# Side-chain replacements in a nanobody against an anti-sigma factor antagonist

The target is an anti-sigma factor antagonist from Planctomycetota.

Target sequence: MADPTTRLKVKHQGGVSIVEFADRKILDELCIHEIQEELASLVDSKTAGNLLLSFKNVDHLSSAALGMLITLKRKVEEAKGQLKLSDINPQIFEVFKITRLNKIFDIHPTGDKAIASF

Starting nanobody, numbered sequentially along the chain: QVQLQESGGGLVQPGGSLRLSCAASGFTLANPLNYWVRQAPEKGLEWVSTIIGPGGLTYYKDSVKGRFTVSRDNAKNTLYLQMNSLKPEDAAQYYCATLSPYDLGTSYRGQGTQVTVSS

Co-folded model of the target and the binder:
């Protein structure tokens, strides 16, 4: 029976947990909180030492969602894992470039390239 | 109306310290992404430091890590950059900036404050 968790779609490939978001817009605090809890559970269960977040379905992020990603990065690093991001649309990626979050996160244009880089 | 105003720049000797302030009005700093960038002569904008979220997670450019500290005083709605052990290469116009909590594509930046390090 599939897990009824509705915010994340998770699959495992080659020692990497690949996460896709079900939400197209990650804006409000409830959405962000639930996503953060699900991601933290993946890291805490030690099933996600190497974690890829694919933004393929994501059209919009809030600045609070960026804060969640930074918190997640610290948590993954404390667990001695690697966090990579992929498929970020150009408008959102410009925000990463302007703020220099692209220097903080390991970002790849596609999930396939990100997976190959683990 | 969102406004950011930097202050605290000046002339210091190598090894000296300065504390930059960035007073925000028209929005609350505590939840959005806040960052410092700088621009030296003949260079583009260079990222210095970021502070994010109510928890105040901080990140630094490698060359300033251990010397600079970004902080935020939520009661005063003010962002700070404590700069210690200043070097000539740190001389620049320093800007604070923030992303809109409502429109990720919108950023606000102040007019900047000048830091000069003279031998």
């Amino acid at each position: 029976m599939a897990d009824p968790t509705t915010r994340l779609k998770v699959k495992h490939q080659g020692g990497v947990s690949i996460v896709e978001f079900a939400d197209r817009k990650i804006l409000d605090e409830l959405c962000i909180h639930e996503i953060q809890e699900e991601l933290a559970s993946l890291v805490d269960s030690k099933t996600a030492g190497n974690l890829l977040l694919s933004f393929k379905n994501v059209d919009h992020l809030s600045s609070a969602a960026l804060g969640m990603l930074i918190t997640l990065k610290r948590k993954v690093e404390e667990a001695k894992g690697q966090l990579k991001l992929s498929d970020i649309n150009p408008q959102i990626f410009e925000v990463f470039k302007i703020t220099r979050l692209n220097k903080i996160f390991d970002i790849h244009p596609t999930g396939d390239k990100a997976i190959a880089s683990f | 109306q969102v406004q950011l105003q930097e202050s605290g720049g000046g002339l210091v000797q190598p090894g000296g310290s300065l504390r930059l302030s960035c007073a925000a009005s028209g929005f609350t700093l505590a939840n959005p992404l806040n960052y410092w960038v700088r621009q030296a002569p003949e260079k583009g904008l260079e990222w210095v430091s970021t502070i994010i979220g109510p928890g105040g997670l901080t990140y630094y450019k490698d060359s300033v890590k251990g010397r600079f500290t970004v902080s935020r005083d939520n009661a005063k709605n003010t962002l700070y950059l404590q700069m210690n052990s200043l070097k000539p290469e740190d001389a620049a116009q320093y800007y604070c900036a923030t992303l809109s909590p409502y429109d990720l594509g919108t950023s606000y930046r102040g007019q900047g404050t000048q830091v000069t390090v003279s031998s």

All structures and changes in binding described here are computed predictions, and none has been checked by experiment.

## CDR3 beside the target's Gln91

The first mutant changes the binder's Gly105 to Leu and is predicted to stabilize the complex. Glycine only grazes the target's Val95, whereas leucine rests against Gln91 in the same helix, probably covering surface that glycine cannot reach. This mutant becomes the current lead.

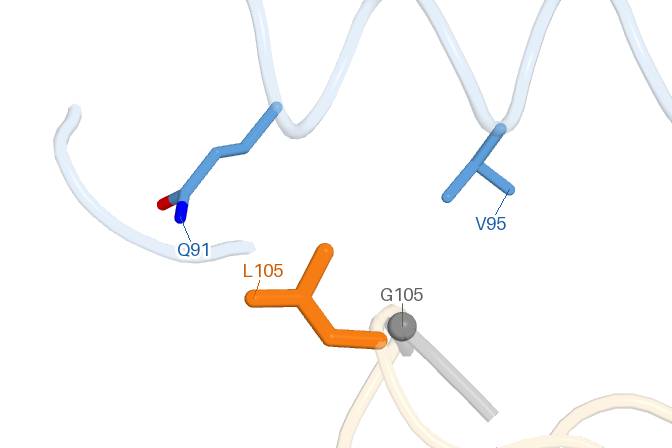
Gly105 to Leu, with the old residue in gray, the new one in orange and the target's Gln91 and Val95 in blue. Throughout, dashed lines are the polar contacts of just the one model drawn; the text counts only contacts that most of the models share.

## CDR1 and CDR2 along the target helices

Changing both Asn31 to Phe and Pro32 to His in CDR1 is predicted to be damaging. Both original residues lightly touch the target's Ser63, and Asn31 also brushes its Ala64. The mutant cannot be placed reliably, and this pair alone does not show which replacement is responsible.

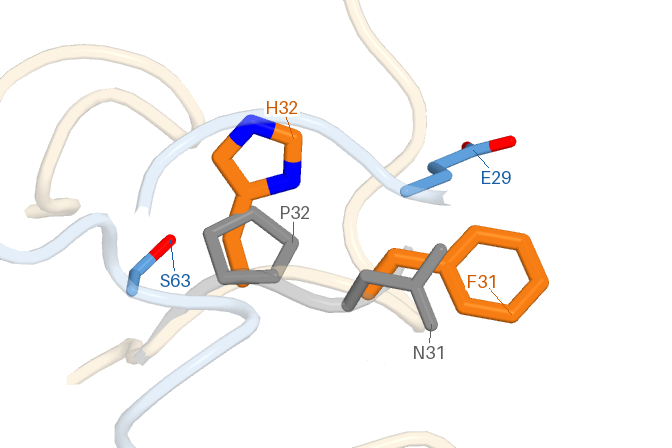
Asn31 to Phe and Pro32 to His, with the target's Glu29 and Ser63.

The CDR2 replacement Tyr59 to Phe leaves predicted affinity about level. Either ring lies against the target's Ile70 and Ile104, suggesting that the hydroxyl adds little in this setting. The current lead keeps tyrosine.

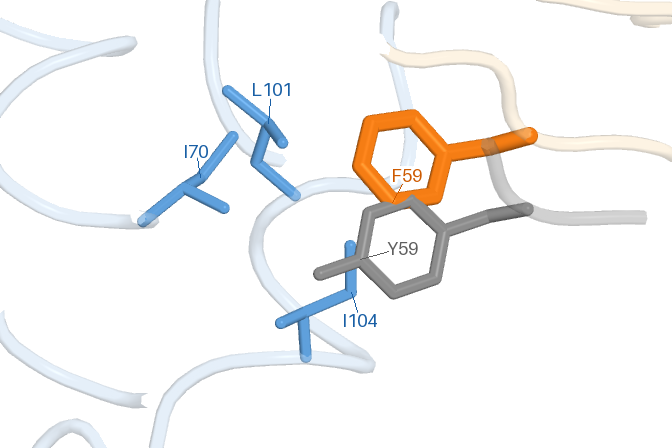
Tyr59 to Phe, with the target's Ile70, Leu101 and Ile104.

Combining Leu33 to Lys in CDR1 with Leu57 to Tyr in CDR2 is predicted to destabilize the complex severely. In the current lead, Leu33 meets the target's Thr99 and Leu101, while Leu57 meets its Ile70. No dependable model of the mutant complex emerges. A charge near nonpolar surface or an oversized ring could be at fault.

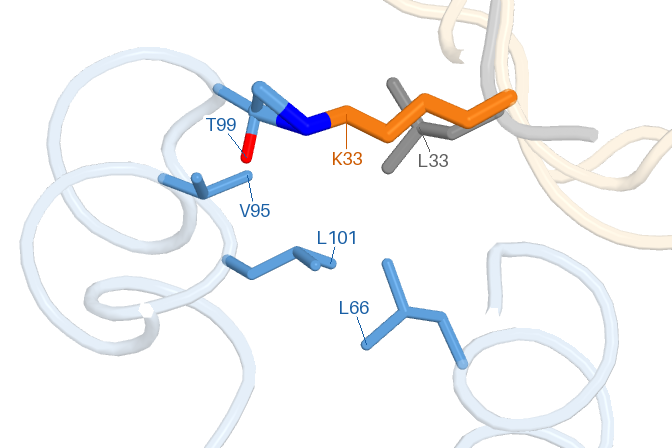
Leu33 to Lys, with the target's Leu66, Val95, Thr99 and Leu101.

## CDR1 and CDR3 around the target's Ser63

On its own, Asn31 to Phe is predicted to be tolerated, and it is not kept. Like asparagine, phenylalanine only skims the target's Ser63. The earlier loss with the CDR1 pair therefore probably comes from the binder's His32, alone or in combination.

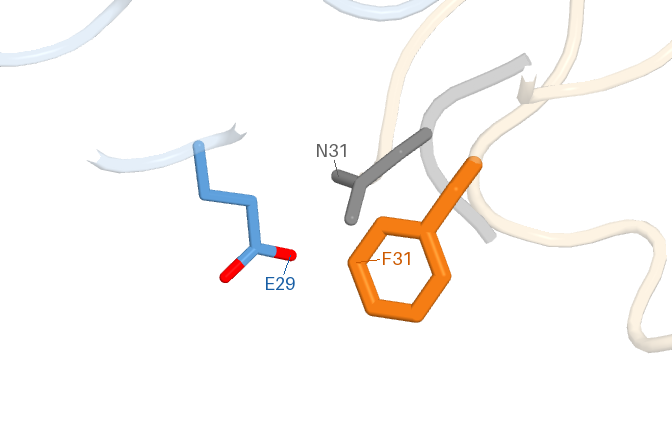
Asn31 to Phe, with the target's Glu29.

Predicted affinity falls with Ser100 to Phe in CDR3. Serine makes only marginal contact with the target's Ser63, so lost contacts hardly explain the result. The mutant's placement is uncertain, though a large nonpolar ring may suit this loop position poorly.

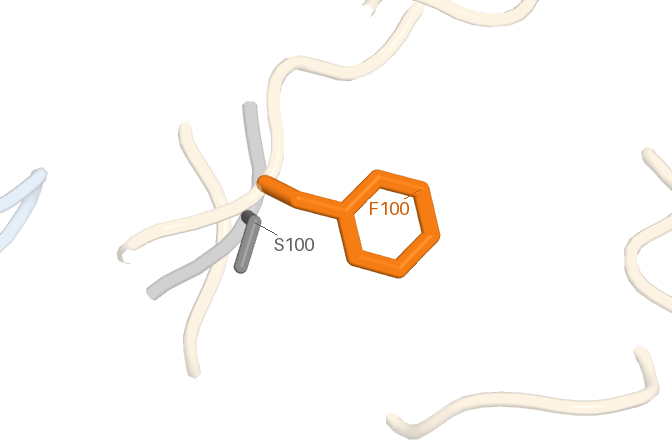
Ser100 to Phe, with no target residue close enough to be drawn.

Changing the binder's Leu33 to Thr is predicted to be neutral. Threonine keeps the contact with the target's Thr99 and loses the one with Leu101, but forms hydrogen bonds to the target's Ser63, including through the backbone. The polar gains plausibly offset the lost packing. Leucine stays.

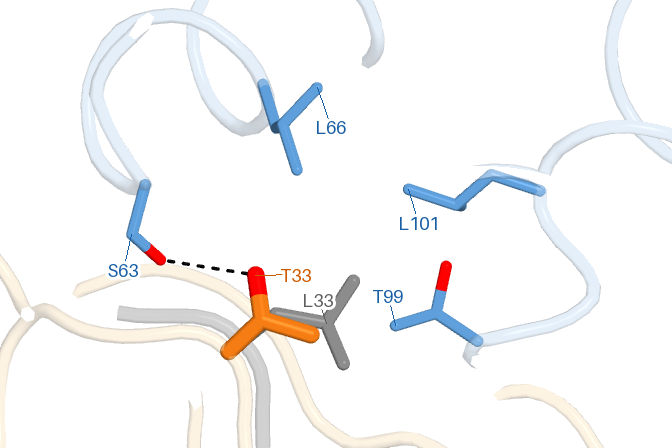
Leu33 to Thr, with the target's Ser63, Leu66, Thr99 and Leu101.

With Asn31 to Leu, predicted affinity is essentially unchanged, and the current lead keeps asparagine. Leucine scarcely reaches the target's Ser63. An amide, an aromatic ring and an aliphatic chain all fare alike here, as expected at the edge of an interface.

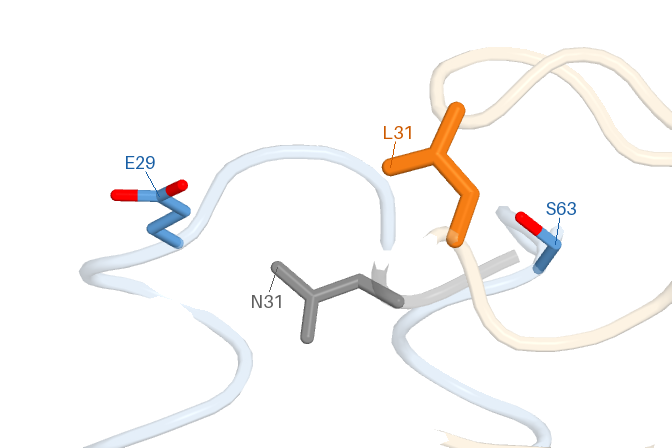
Asn31 to Leu, with the target's Glu29 and Ser63.

## CDR3 and CDR1 facing the target's Gln91, Ser63 and Thr99

The CDR3 replacement Leu105 to Asp is predicted to destabilize the complex. It removes the leucine that leans on the target's Gln91, and no trustworthy arrangement is found for the mutant. Leucine outperforms both glycine and aspartate, which suggests a preference for nonpolar bulk.

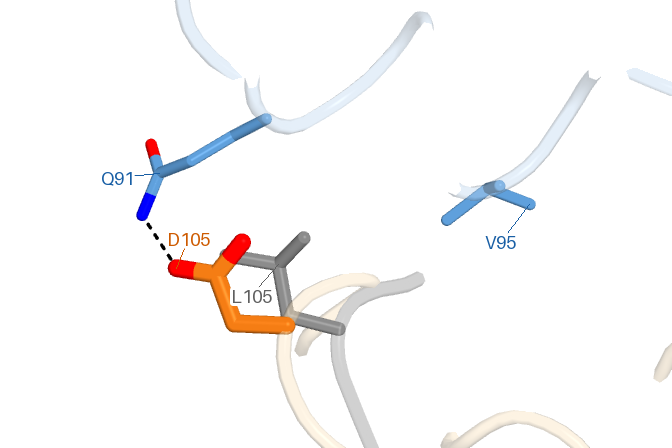
Leu105 to Asp, with the target's Gln91 and Val95.

In the same loop, Ser100 to His is predicted to be tolerated. A glancing contact with the target's Ser63 becomes a backbone hydrogen bond without clear benefit, so serine remains. Since histidine is also bulky, phenylalanine's difficulty may owe more to its nonpolar character than to size alone.

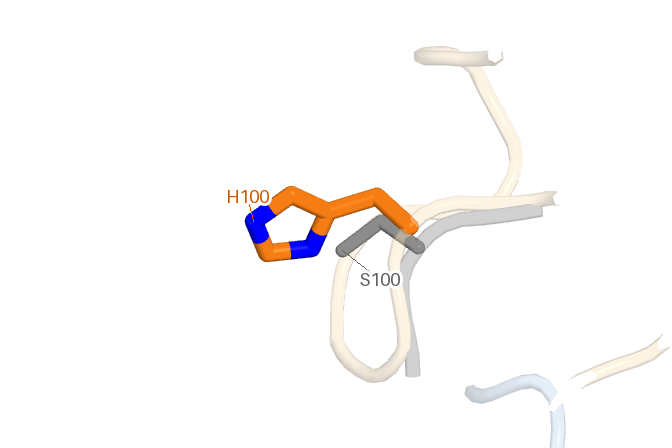
Ser100 to His, with no target residue near enough to appear.

Predicted affinity falls sharply with Leu33 to Gln in CDR1. The leucine that contacts the target's Thr99 and Leu101 is gone, and the mutant has no well-defined binding mode. This site appears to accept leucine or a compact hydrogen-bonding threonine, but not a longer polar chain. By inference, lysine here could have been enough to cause the earlier severe loss.

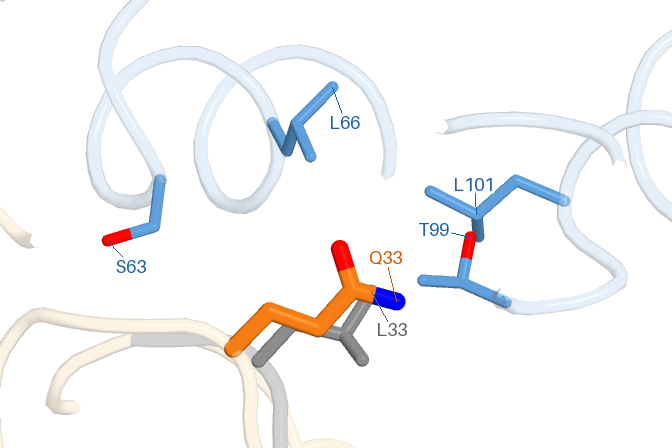
Leu33 to Gln, with the target's Ser63, Leu66, Thr99 and Leu101.

## CDR3 against the target's Leu61 loop

Together, Gly53 to Arg in CDR2 and Leu104 to Asp in CDR3 are predicted to be tolerated. Binder position 53 has no lasting target contact before or after. Leu104 nestles among the target's Leu61, Ser62, Ser63, Leu66 and Val95, whereas aspartate touches and hydrogen-bonds to the target's His60.

The nanobody also shifts. Its Pro32 and Leu99 settle against the target's Ser63, its Leu105 trades packing on target Gln91 for a backbone hydrogen bond with target Leu61, and its Ile52 leaves target Leu66. The even outcome may reflect these compensations more than indifference to charge. Neither replacement is kept.

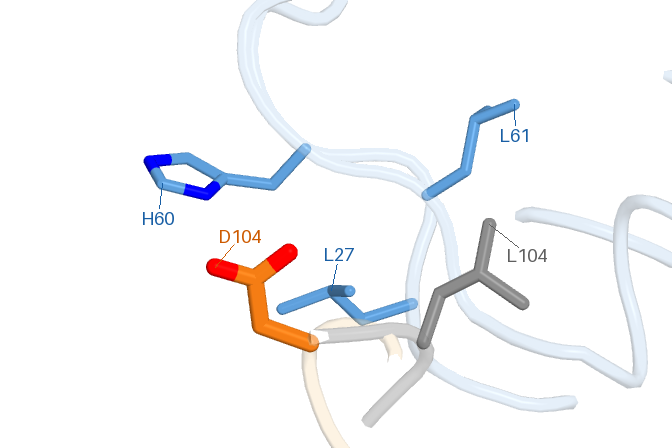
Leu104 to Asp, with the old binder laid onto the new pose beside the target's Leu27, His60 and Leu61.

Changing Leu104 to Ile is predicted to be advantageous. Isoleucine keeps the same target neighbors and adds a backbone-to-backbone hydrogen bond with the target's Leu61. Side chains that branch near the backbone favor an extended conformation, which may help align this bond. Ile104 joins the current lead.

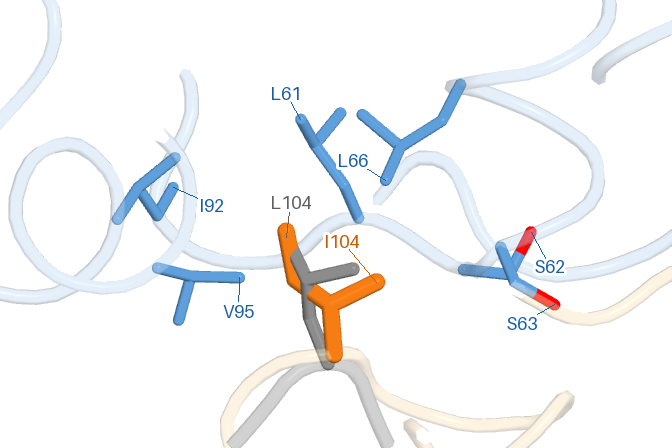
Leu104 to Ile, with the target's Leu61, Ser62, Ser63, Leu66, Ile92 and Val95.

## The target helix from Ser63 to Arg74

Predicted affinity rises with Pro32 to Thr in CDR1. Proline only brushes the target's Ser63, while threonine packs against it. Elsewhere, the binder's Tyr59 gains a hydrogen bond to the backbone of target Thr99 and a contact with target Arg100, although the binder's Leu57 loses touch with target Arg74. Removing the rigid proline may let the interface settle differently. Thr32 is carried forward.

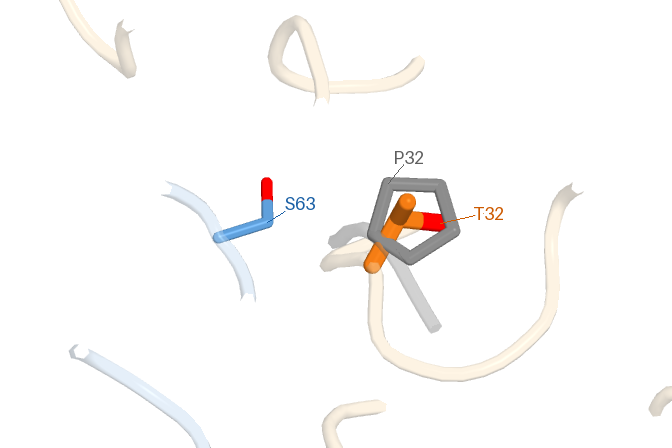
Pro32 to Thr, with the target's Ser63.

Pairing Gly53 to Thr in CDR2 with Ser100 to Asp in CDR3 is predicted to stabilize the complex. Binder position 53 still makes no consistent contact. In the current lead, Ser100 has a backbone hydrogen bond to the target's Ser63, which aspartate merely grazes.

The gains lie elsewhere: the binder's Thr32 hydrogen-bonds to target Ser63, its Gly55 backbone bonds to target Arg74, and its Leu57 reaches target Ile104. The effect seems indirect and cannot be assigned to either replacement. Both are kept.

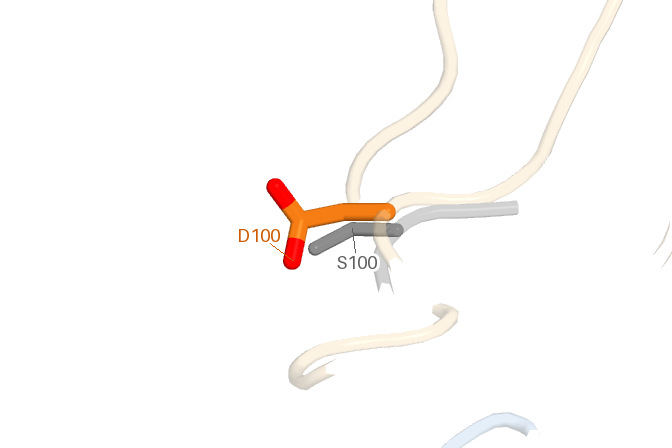
Ser100 to Asp, with no target residue close enough to be shown.

The CDR2 replacement Ile52 to Val is predicted to be damaging. Isoleucine spans the target's Leu66 and Ile70, but the shorter valine reaches only Ile70. The binder's Gly55 also loses its bond to target Arg74, and its Leu57 parts from the target's Ile70 and Ile104. Isoleucine's extra carbon appears to help seat the whole loop, and Ile52 stays.

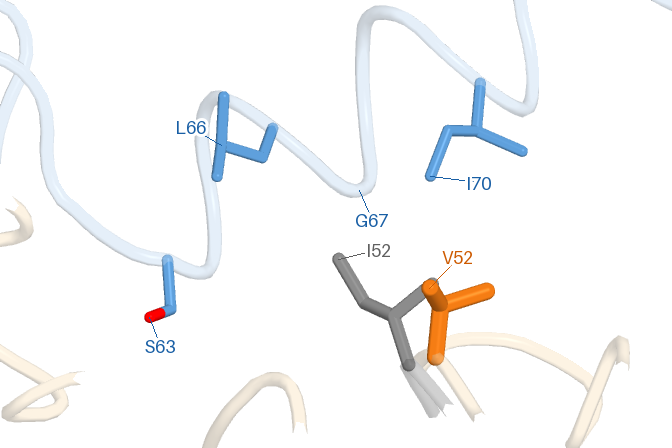
Ile52 to Val, with the target's Ser63, Leu66, Gly67 and Ile70.

## The whole interface

The best design combines Pro32 to Thr, Gly53 to Thr, Ser100 to Asp, Leu104 to Ile and Gly105 to Leu. Its predicted affinity is far above that of the starting nanobody, and its interface is modelled with confidence.

Final sequence: QVQLQESGGGLVQPGGSLRLSCAASGFTLANTLNYWVRQAPEKGLEWVSTIITPGGLTYYKDSVKGRFTVSRDNAKNTLYLQMNSLKPEDAAQYYCATLDPYDILTSYRGQGTQVTVSS

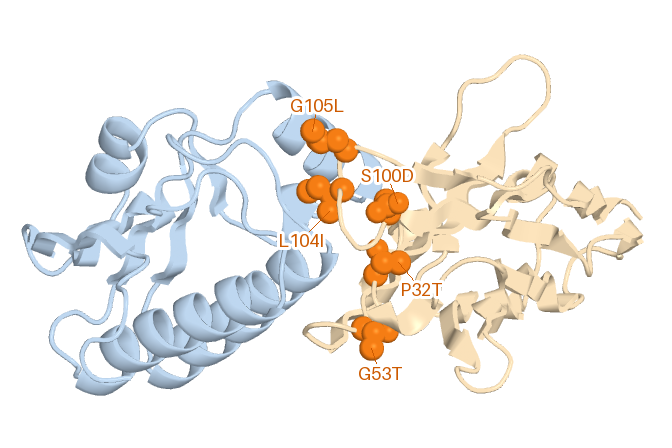
The final complex, with the target in pale blue, the binder in pale orange and the side chains that differ from the start as orange spheres.

Against this target, the predictions favor nonpolar packing supported by backbone hydrogen bonds. In CDR3, that means isoleucine at 104 beside the target's Leu61, Leu66 and Val95, and leucine at 105 against its His60, Gln91 and Ile92. In CDR2, Ile52 and Leu57 cover the surface around the target's Ile70, an aromatic ring at 59 lies on its Ile104, and the backbones of Gly55 and Gly56 engage its Arg74. The binder's Tyr35, Trp47, Thr50 and Leu99 gather around target Thr99, though no mutant tests them.

In CDR1, the predictions favor threonine at 32, facing target Ser63, and leucine or threonine at 33, while position 31 is permissive. The binder's Thr53 and Asp100 are supported only as a pair. The choices to avoid in the binder are a long polar side chain at 33, the shorter valine at 52, phenylalanine at 100, aspartate at 105 and probably histidine at 32.